Mutational analysis of a minibinder against a HicA family toxin

The target was a type II toxin-antitoxin system HicA family toxin from Hyphomicrobiales.

Target sequence: MGKTIEKMRANPKADWRIRDVEKACREAGAKFAAPPGGGSHFYVKMDGKRDRLTVPAHKPIKPHYIRQLIRYLQNPDTEL

Starting binder sequence: GEMSDYEEKKLKKKLKQLKELAERKGKLSKKLSEKIIKLENLFEEKGVDEEKAYDLFTDIEDLMDDEGIDVDEVFENQ

Predicted complex (target, then binder):
Amino acid sequence: MGKTIEKMRANPKADWRIRDVEKACREAGAKFAAPPGGGSHFYVKMDGKRDRLTVPAHKPIKPHYIRQLIRYLQNPDTEL
Amino acid sequence: GEMSDYEEKKLKKKLKQLKELAERKGKLSKKLSEKIIKLENLFEEKGVDEEKAYDLFTDIEDLMDDEGIDVDEVFENQ
């Protein structure tokens, strides 16, 4: 369990920024990438999962995106 | 770039679920409806622009969140 994800789970409403998402991904072994053409959405991809997650780079990132990130990183394939 | 068929299908499904949620909550406002229609129209085009699609989808989620709709209900029902 990554240290950043634990903090996010304890307080999704904290001032989480896109760099915190990158850190959580790094700790979980997930890929983290900016869109190739520029833009405000980042992509998270975990090896072994079919689906990727998109995260908007809001300041701060709204809690529902933080909760979606936690679900994505901690669960086996959670997409339909 | 162009959105893949798989990602487009996924996003269409999520959009349908969000629209249904807003309808159930009685909070399908004019502004929200207009954004949903814009994204639905985008899906009818040849070669869906991926960034534009995600920008519209994020606007929809944000409008719903601003109205007090818990968009996580869509993901928790999966």

All structures and binding changes were computed by a predictive model, and none was measured.

The first step, E51R, replaced a glutamate in binder helix 3 that rested against target Gly39. Predicted binding was essentially unchanged, so the starting design remained the parent sequence. Arg51 hydrogen-bonded to the backbone of target Gly38, but the binder shifted, and the contacts gained and lost apparently balanced.

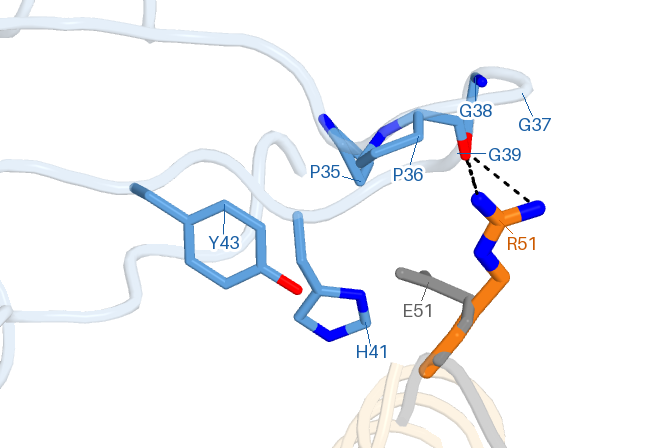
E51R near target Gly38, Gly39 and His41, with the old side chain gray, the new one orange and target residues blue. Only one of the repeated predictions is pictured each time, with dashes for its possible hydrogen bonds; a bond that most other predictions lack is treated as absent in the text.

D5E lengthened a helix 1 aspartate that had no stable contact with the target. The predicted effect was neutral, and the mutation was not kept. Glu5 likewise stayed out of the interface.

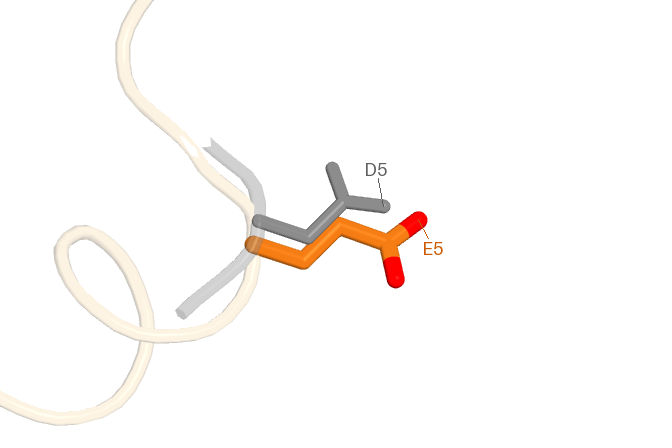
D5E, with no target residue near enough to draw.

T58H changed a helix 3 threonine that hydrogen-bonded to target His41 and lay against Pro56. Predicted affinity increased greatly, and the variant became the parent sequence. His58 packed against target His41, Thr54, Pro56 and Tyr65, with a hydrogen bond to Thr54 and a backbone hydrogen bond with Tyr65. The imidazole ring probably filled this site more fully than threonine while still offering polar partners.

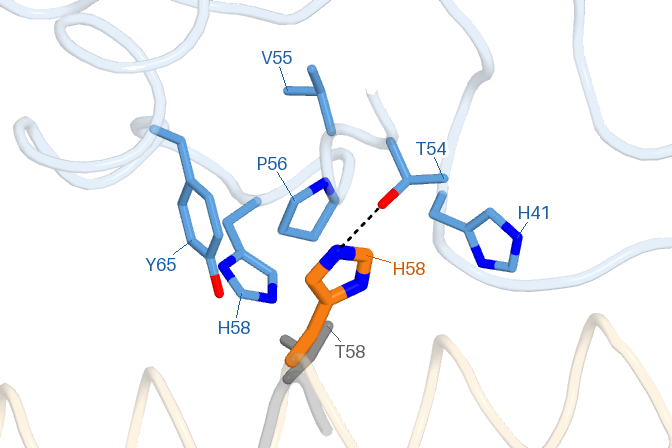
T58H among target His41, Thr54, Pro56 and Tyr65.

In helix 4, D72R reversed the charge of an aspartate that formed a salt bridge with target Arg67. The variant scored below the parent sequence. Arg72 lay against target Arg67, Gln68 and Arg71, where repulsion between positive charges likely outweighed the added packing.

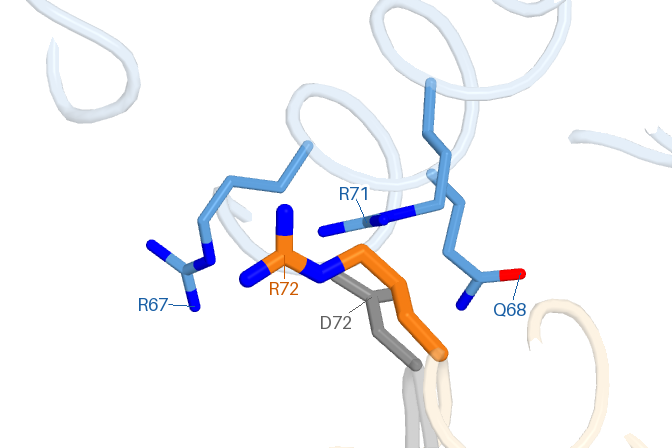
D72R beside target Arg67, Gln68 and Arg71, with the old binder overlaid on the new pose.

E61D shortened a helix 3 glutamate that contacted target His64 and Tyr65 and hydrogen-bonded to Gln68. The result was a large predicted loss. Asp61 bonded to target Lys62, His64 and Tyr65, but the binder moved and its Glu7 lost the salt bridge to target Arg52. Glutamate's extra reach may have let both regions engage at once.

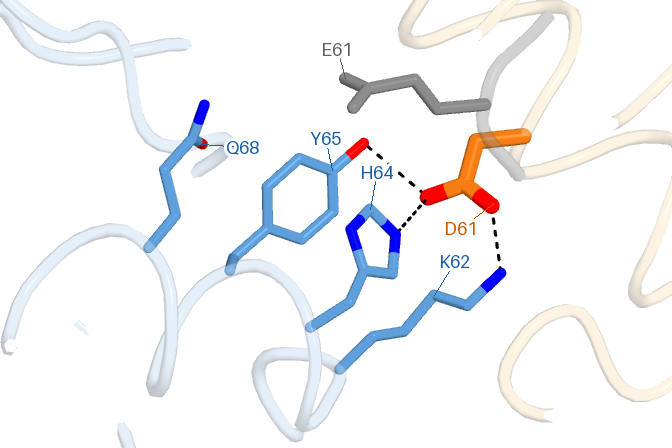
E61D with target Lys62, His64, Tyr65 and Gln68.

D55F put an aromatic ring in place of a helix 3 aspartate that hydrogen-bonded to target Ser40 and His41. The variant scored level with the parent sequence and was not adopted. Phe55 only grazed target Ser40, although a new hydrogen bond between binder Asp62 and target His58 may have compensated.

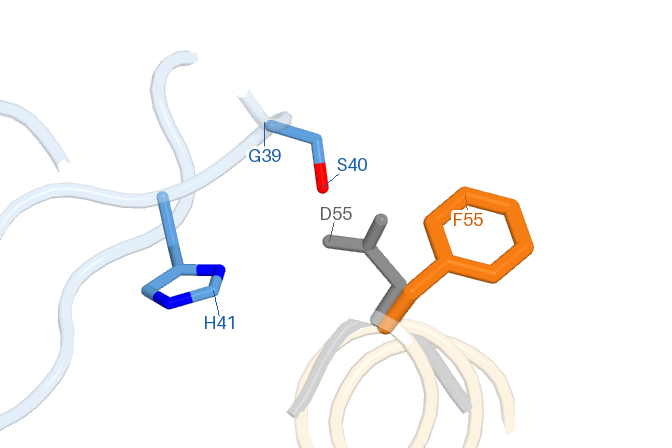
D55F near target Gly39, Ser40 and His41.

H58M exchanged the binder histidine seated among target His41, Thr54, Pro56 and Tyr65 for methionine. Predicted binding was weaker. Met58 contacted only target Pro56 and His58, and the binder shifted, losing helix 1 contacts with target Arg50, Asp51 and Arg52. This suggested that the site needed histidine's shape and polarity as well as its size.

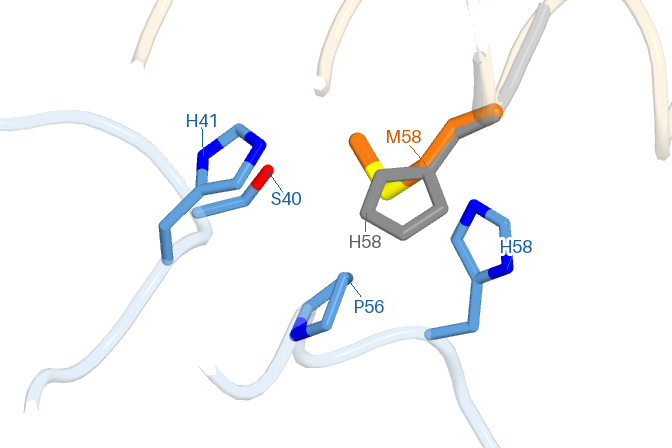
H58M near target His41, Pro56 and His58, with the old binder overlaid on the new pose.

Y54I/V71K altered a helix 3 tyrosine lying on target His41, Tyr43 and Thr54, and a helix 4 valine touching target His64. Predicted affinity decreased. Both new residues kept those partners, but hydrogen bonds from binder Glu50 to target Tyr43 and from binder Glu61 to target Gln68 disappeared. Losing either the aromatic face or the compact hydrophobic group could have been responsible.

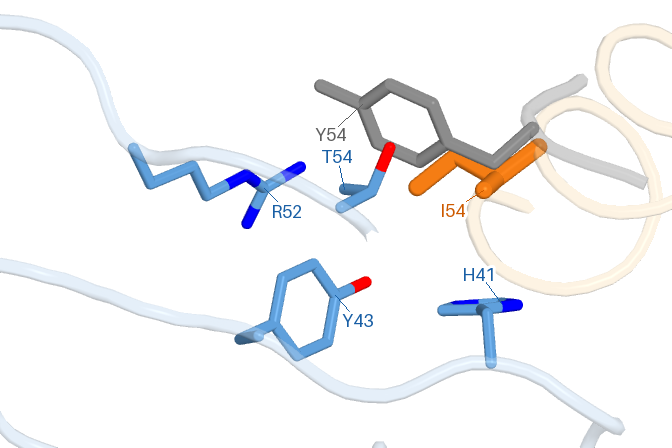
Y54I against target His41, Tyr43 and Thr54.

D62N neutralized a helix 3 aspartate that contacted target Lys62 and hydrogen-bonded to Tyr65. The predicted effect was strongly negative. Asn62 hydrogen-bonded to target His58 and Lys62 in a shifted pose, and binder His58 lost its hold on target Thr54. A negative charge near the target lysine may have helped position the helix.

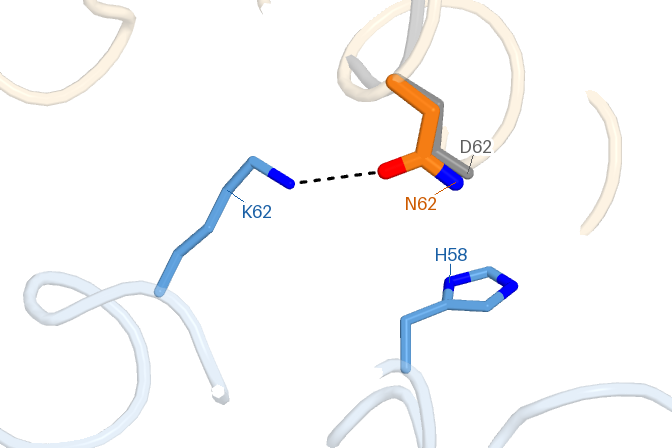
D62N beside target His58 and Lys62, with the old binder overlaid on the new pose.

The next step, K10Q/F75L, replaced a helix 1 lysine salt-bridged to target Asp51 and a helix 4 phenylalanine that contacted target Gln68 and Arg71. It gave a predicted gain, and both mutations entered the parent sequence. Gln10 merely brushed target Glu79, Leu75 made faint contact with target Gln68 and Arg71, and binder Glu76 now reached Arg71. These contacts did not readily explain the gain or show which mutation caused it.

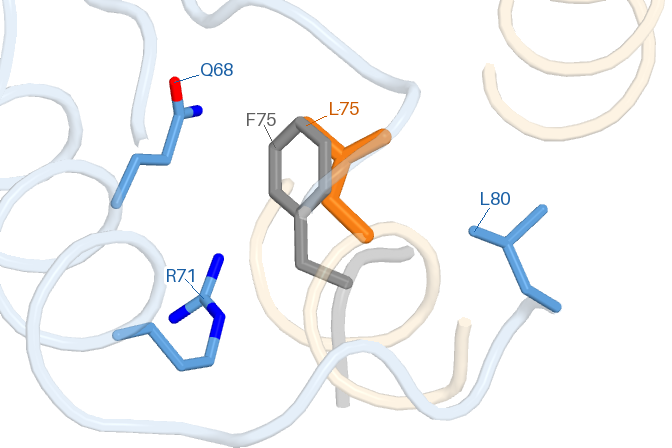
F75L near target Gln68, Arg71 and Leu80.

E7L/L75Y changed the helix 1 glutamate paired with target Arg52 and the leucine lightly touching target Gln68 and Arg71. This variant scored below the parent sequence. Tyr75 packed against target Gln68, while Leu7 scarcely reached Arg52. The missing salt bridge was a plausible cause, though the mutations were not tested separately.

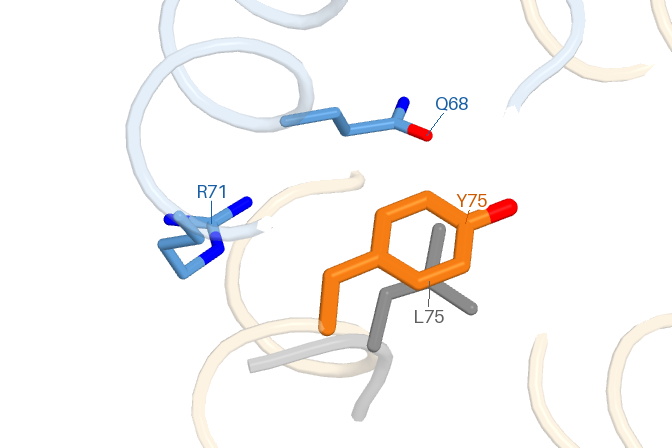
L75Y beside target Gln68 and Arg71.

Q10K restored the original lysine where the binder's glutamine had been brushing target Glu79. Predicted affinity decreased. Lys10 recovered its salt bridge with target Asp51, so the contacts did not account for the loss. The reversion did indicate that Gln10 had contributed to the earlier predicted gain.

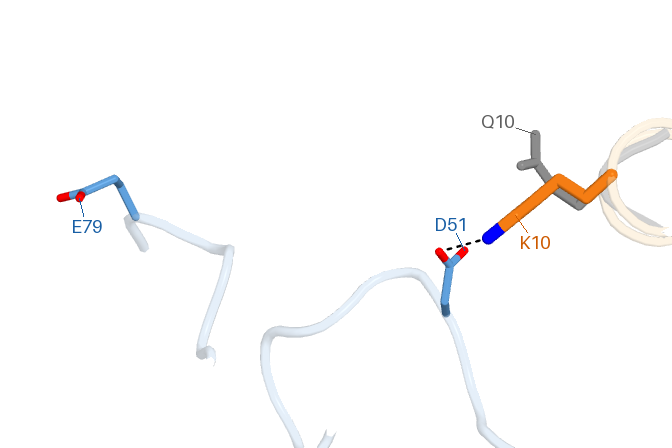
Q10K with target Asp51 and Glu79.

E61H/D72N removed the charges of binder Glu61, which contacted target Tyr65 and Gln68, and binder Asp72, which formed salt bridges with target Arg67 and Arg71. Predicted binding was much weaker. His61 kept the hydrogen bond to Gln68, but Asn72 only rested on Arg71, and binder Asp65 and Asp66 lost their salt bridges to target Lys62. Less negative charge opposite this basic surface probably mattered, though neither mutation could be singled out.

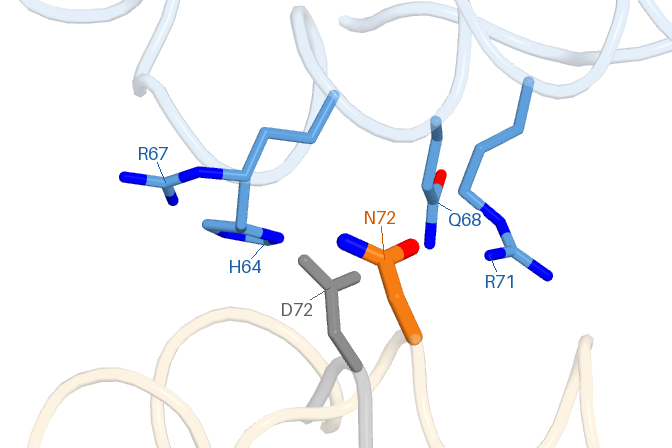
D72N near target His64, Arg67, Gln68 and Arg71.

M3I changed a methionine in the binder's N-terminal loop that made no lasting target contact. Predicted affinity held steady, and the parent sequence was retained. Ile3 also found no partner on the target.

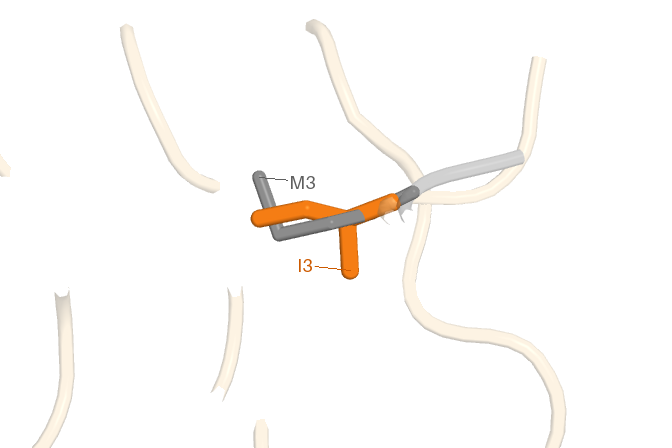
M3I, with no target residue within drawing distance.

D55N substituted an amide for the helix 3 carboxylate that hydrogen-bonded to target Ser40 and His41. A large predicted loss followed. Asn55 kept only the bond to Ser40, the pose changed, and binder Tyr6 lost contacts with target Arg50 and Asp51. Because phenylalanine had been tolerated here in an earlier parent sequence, losing the charge or the His41 bond was not a sufficient explanation.

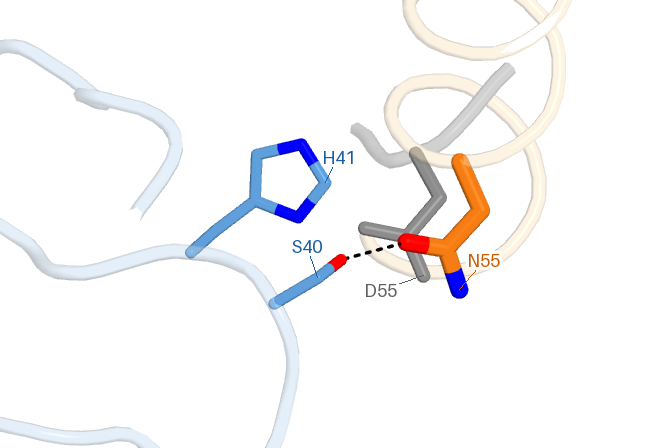
D55N beside target Ser40 and His41.

L75Q placed a polar side chain where the helix 4 leucine had skimmed target Gln68 and Arg71. The predicted effect was negative. Gln75 packed against target Arg71 while binder Glu76 lost that contact, possibly an unfavorable exchange.

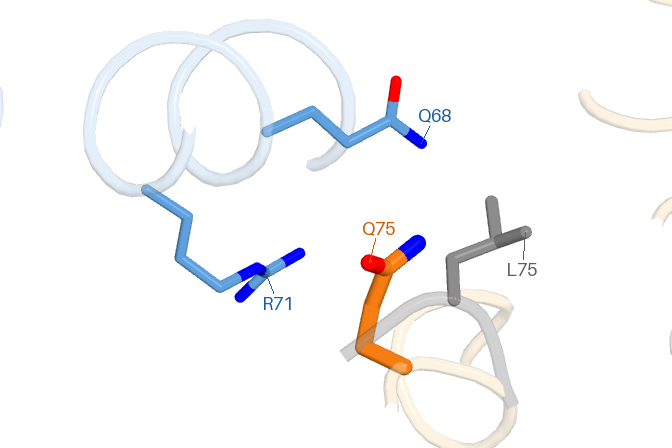
L75Q with target Gln68 and Arg71.

Y6Q replaced a helix 1 tyrosine that lay against target Arg50 and Asp51 and hydrogen-bonded to the latter. The variant scored far below the parent sequence. Gln6 retained only the Arg50 contact, suggesting that tyrosine's broad ring and hydroxyl were better suited to this target loop.

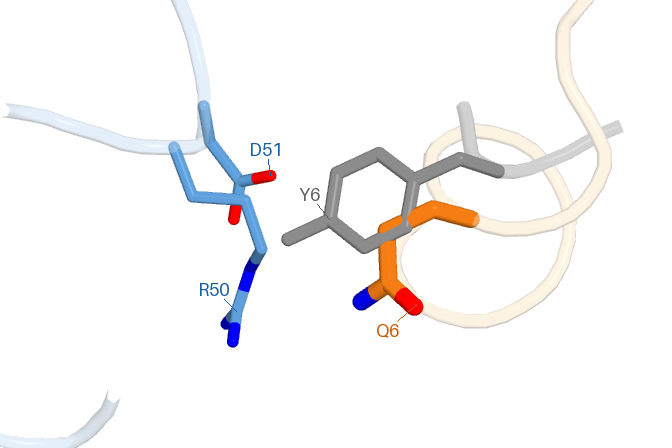
Y6Q beside target Arg50 and Asp51.

D5E was tried again in the current parent sequence, where binder Asp5 still lacked a stable target contact. Predicted binding stayed about the same, and the mutation was dropped. As before, Glu5 did not engage the target.

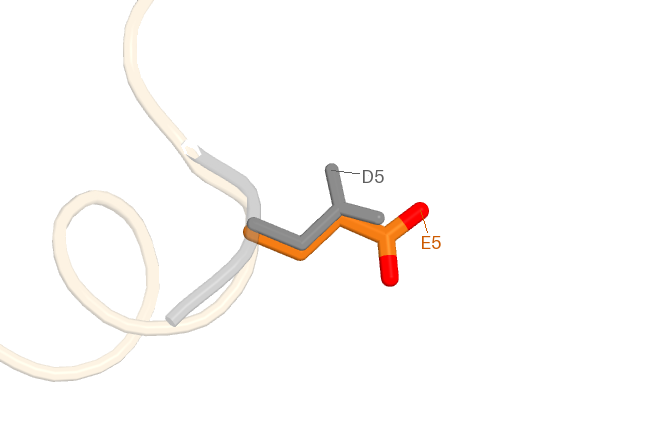
D5E, with no target residue close enough to show.

E76L made a hydrophobic residue of the helix 4 glutamate resting on target Arg71. Predicted binding was stronger, and the mutation was kept. Leu76 packed against target Arg67 and Arg71 and formed a backbone hydrogen bond with Arg71, while binder Glu61 and Leu75 gained contacts with target His64 and Gln68, respectively. Leucine probably suited the aliphatic stems of the arginines, offsetting the lost salt bridge between binder Asp72 and target Arg71.

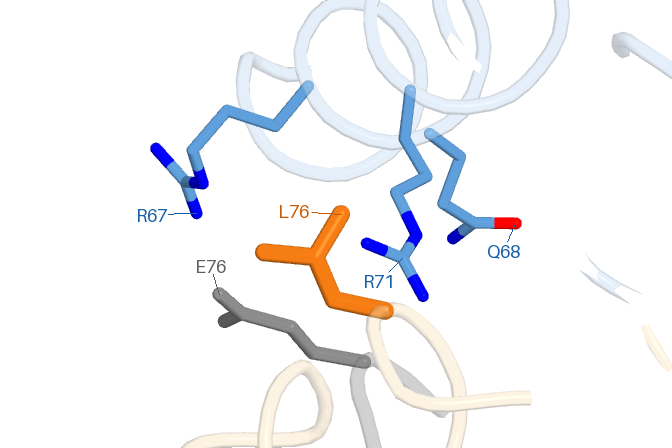
E76L against target Arg67, Gln68 and Arg71.

The best design carried K10Q/T58H/F75L/E76L. Its interface was modelled with confidence, and its predicted binding was much stronger than that of the starting design.

Final binder sequence: GEMSDYEEKQLKKKLKQLKELAERKGKLSKKLSEKIIKLENLFEEKGVDEEKAYDLFHDIEDLMDDEGIDVDEVLLNQ

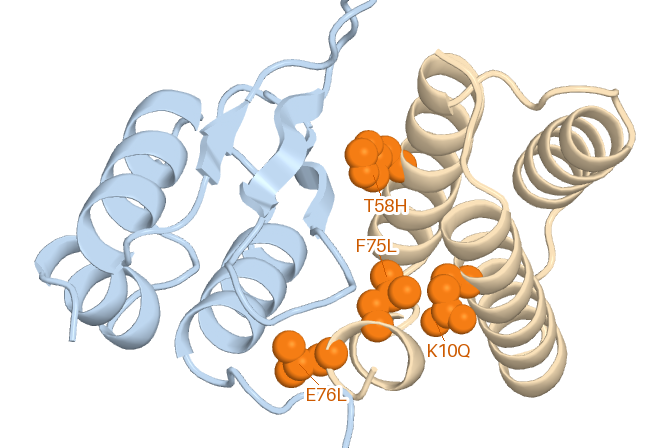
The final complex, with the target pale blue, the binder pale orange and the mutated side chains as orange spheres.

Overall, the predictions favored an interface centered on binder helix 3, with histidine at position 58 to pack and hydrogen-bond among target His41, Thr54, Pro56 and Tyr65. They favored acidic binder residues along the target's basic stretch from Lys62 to Arg71, namely a full-length glutamate at 61 and aspartates at 62 and 72. Binder helix 1 did best with Tyr6 against target Arg50 and Asp51 and with glutamine rather than lysine at 10, and helix 4 with leucines at 75 and 76. Support for binder Glu7, Tyr54 and Val71 came only from paired mutations. The predictions disfavored a positive charge at binder position 72, a shorter acid at 61, methionine at 58, asparagine at 55 or 62, and glutamine at 6 or 75, while the changes tried at 3, 5 and 51 made little difference.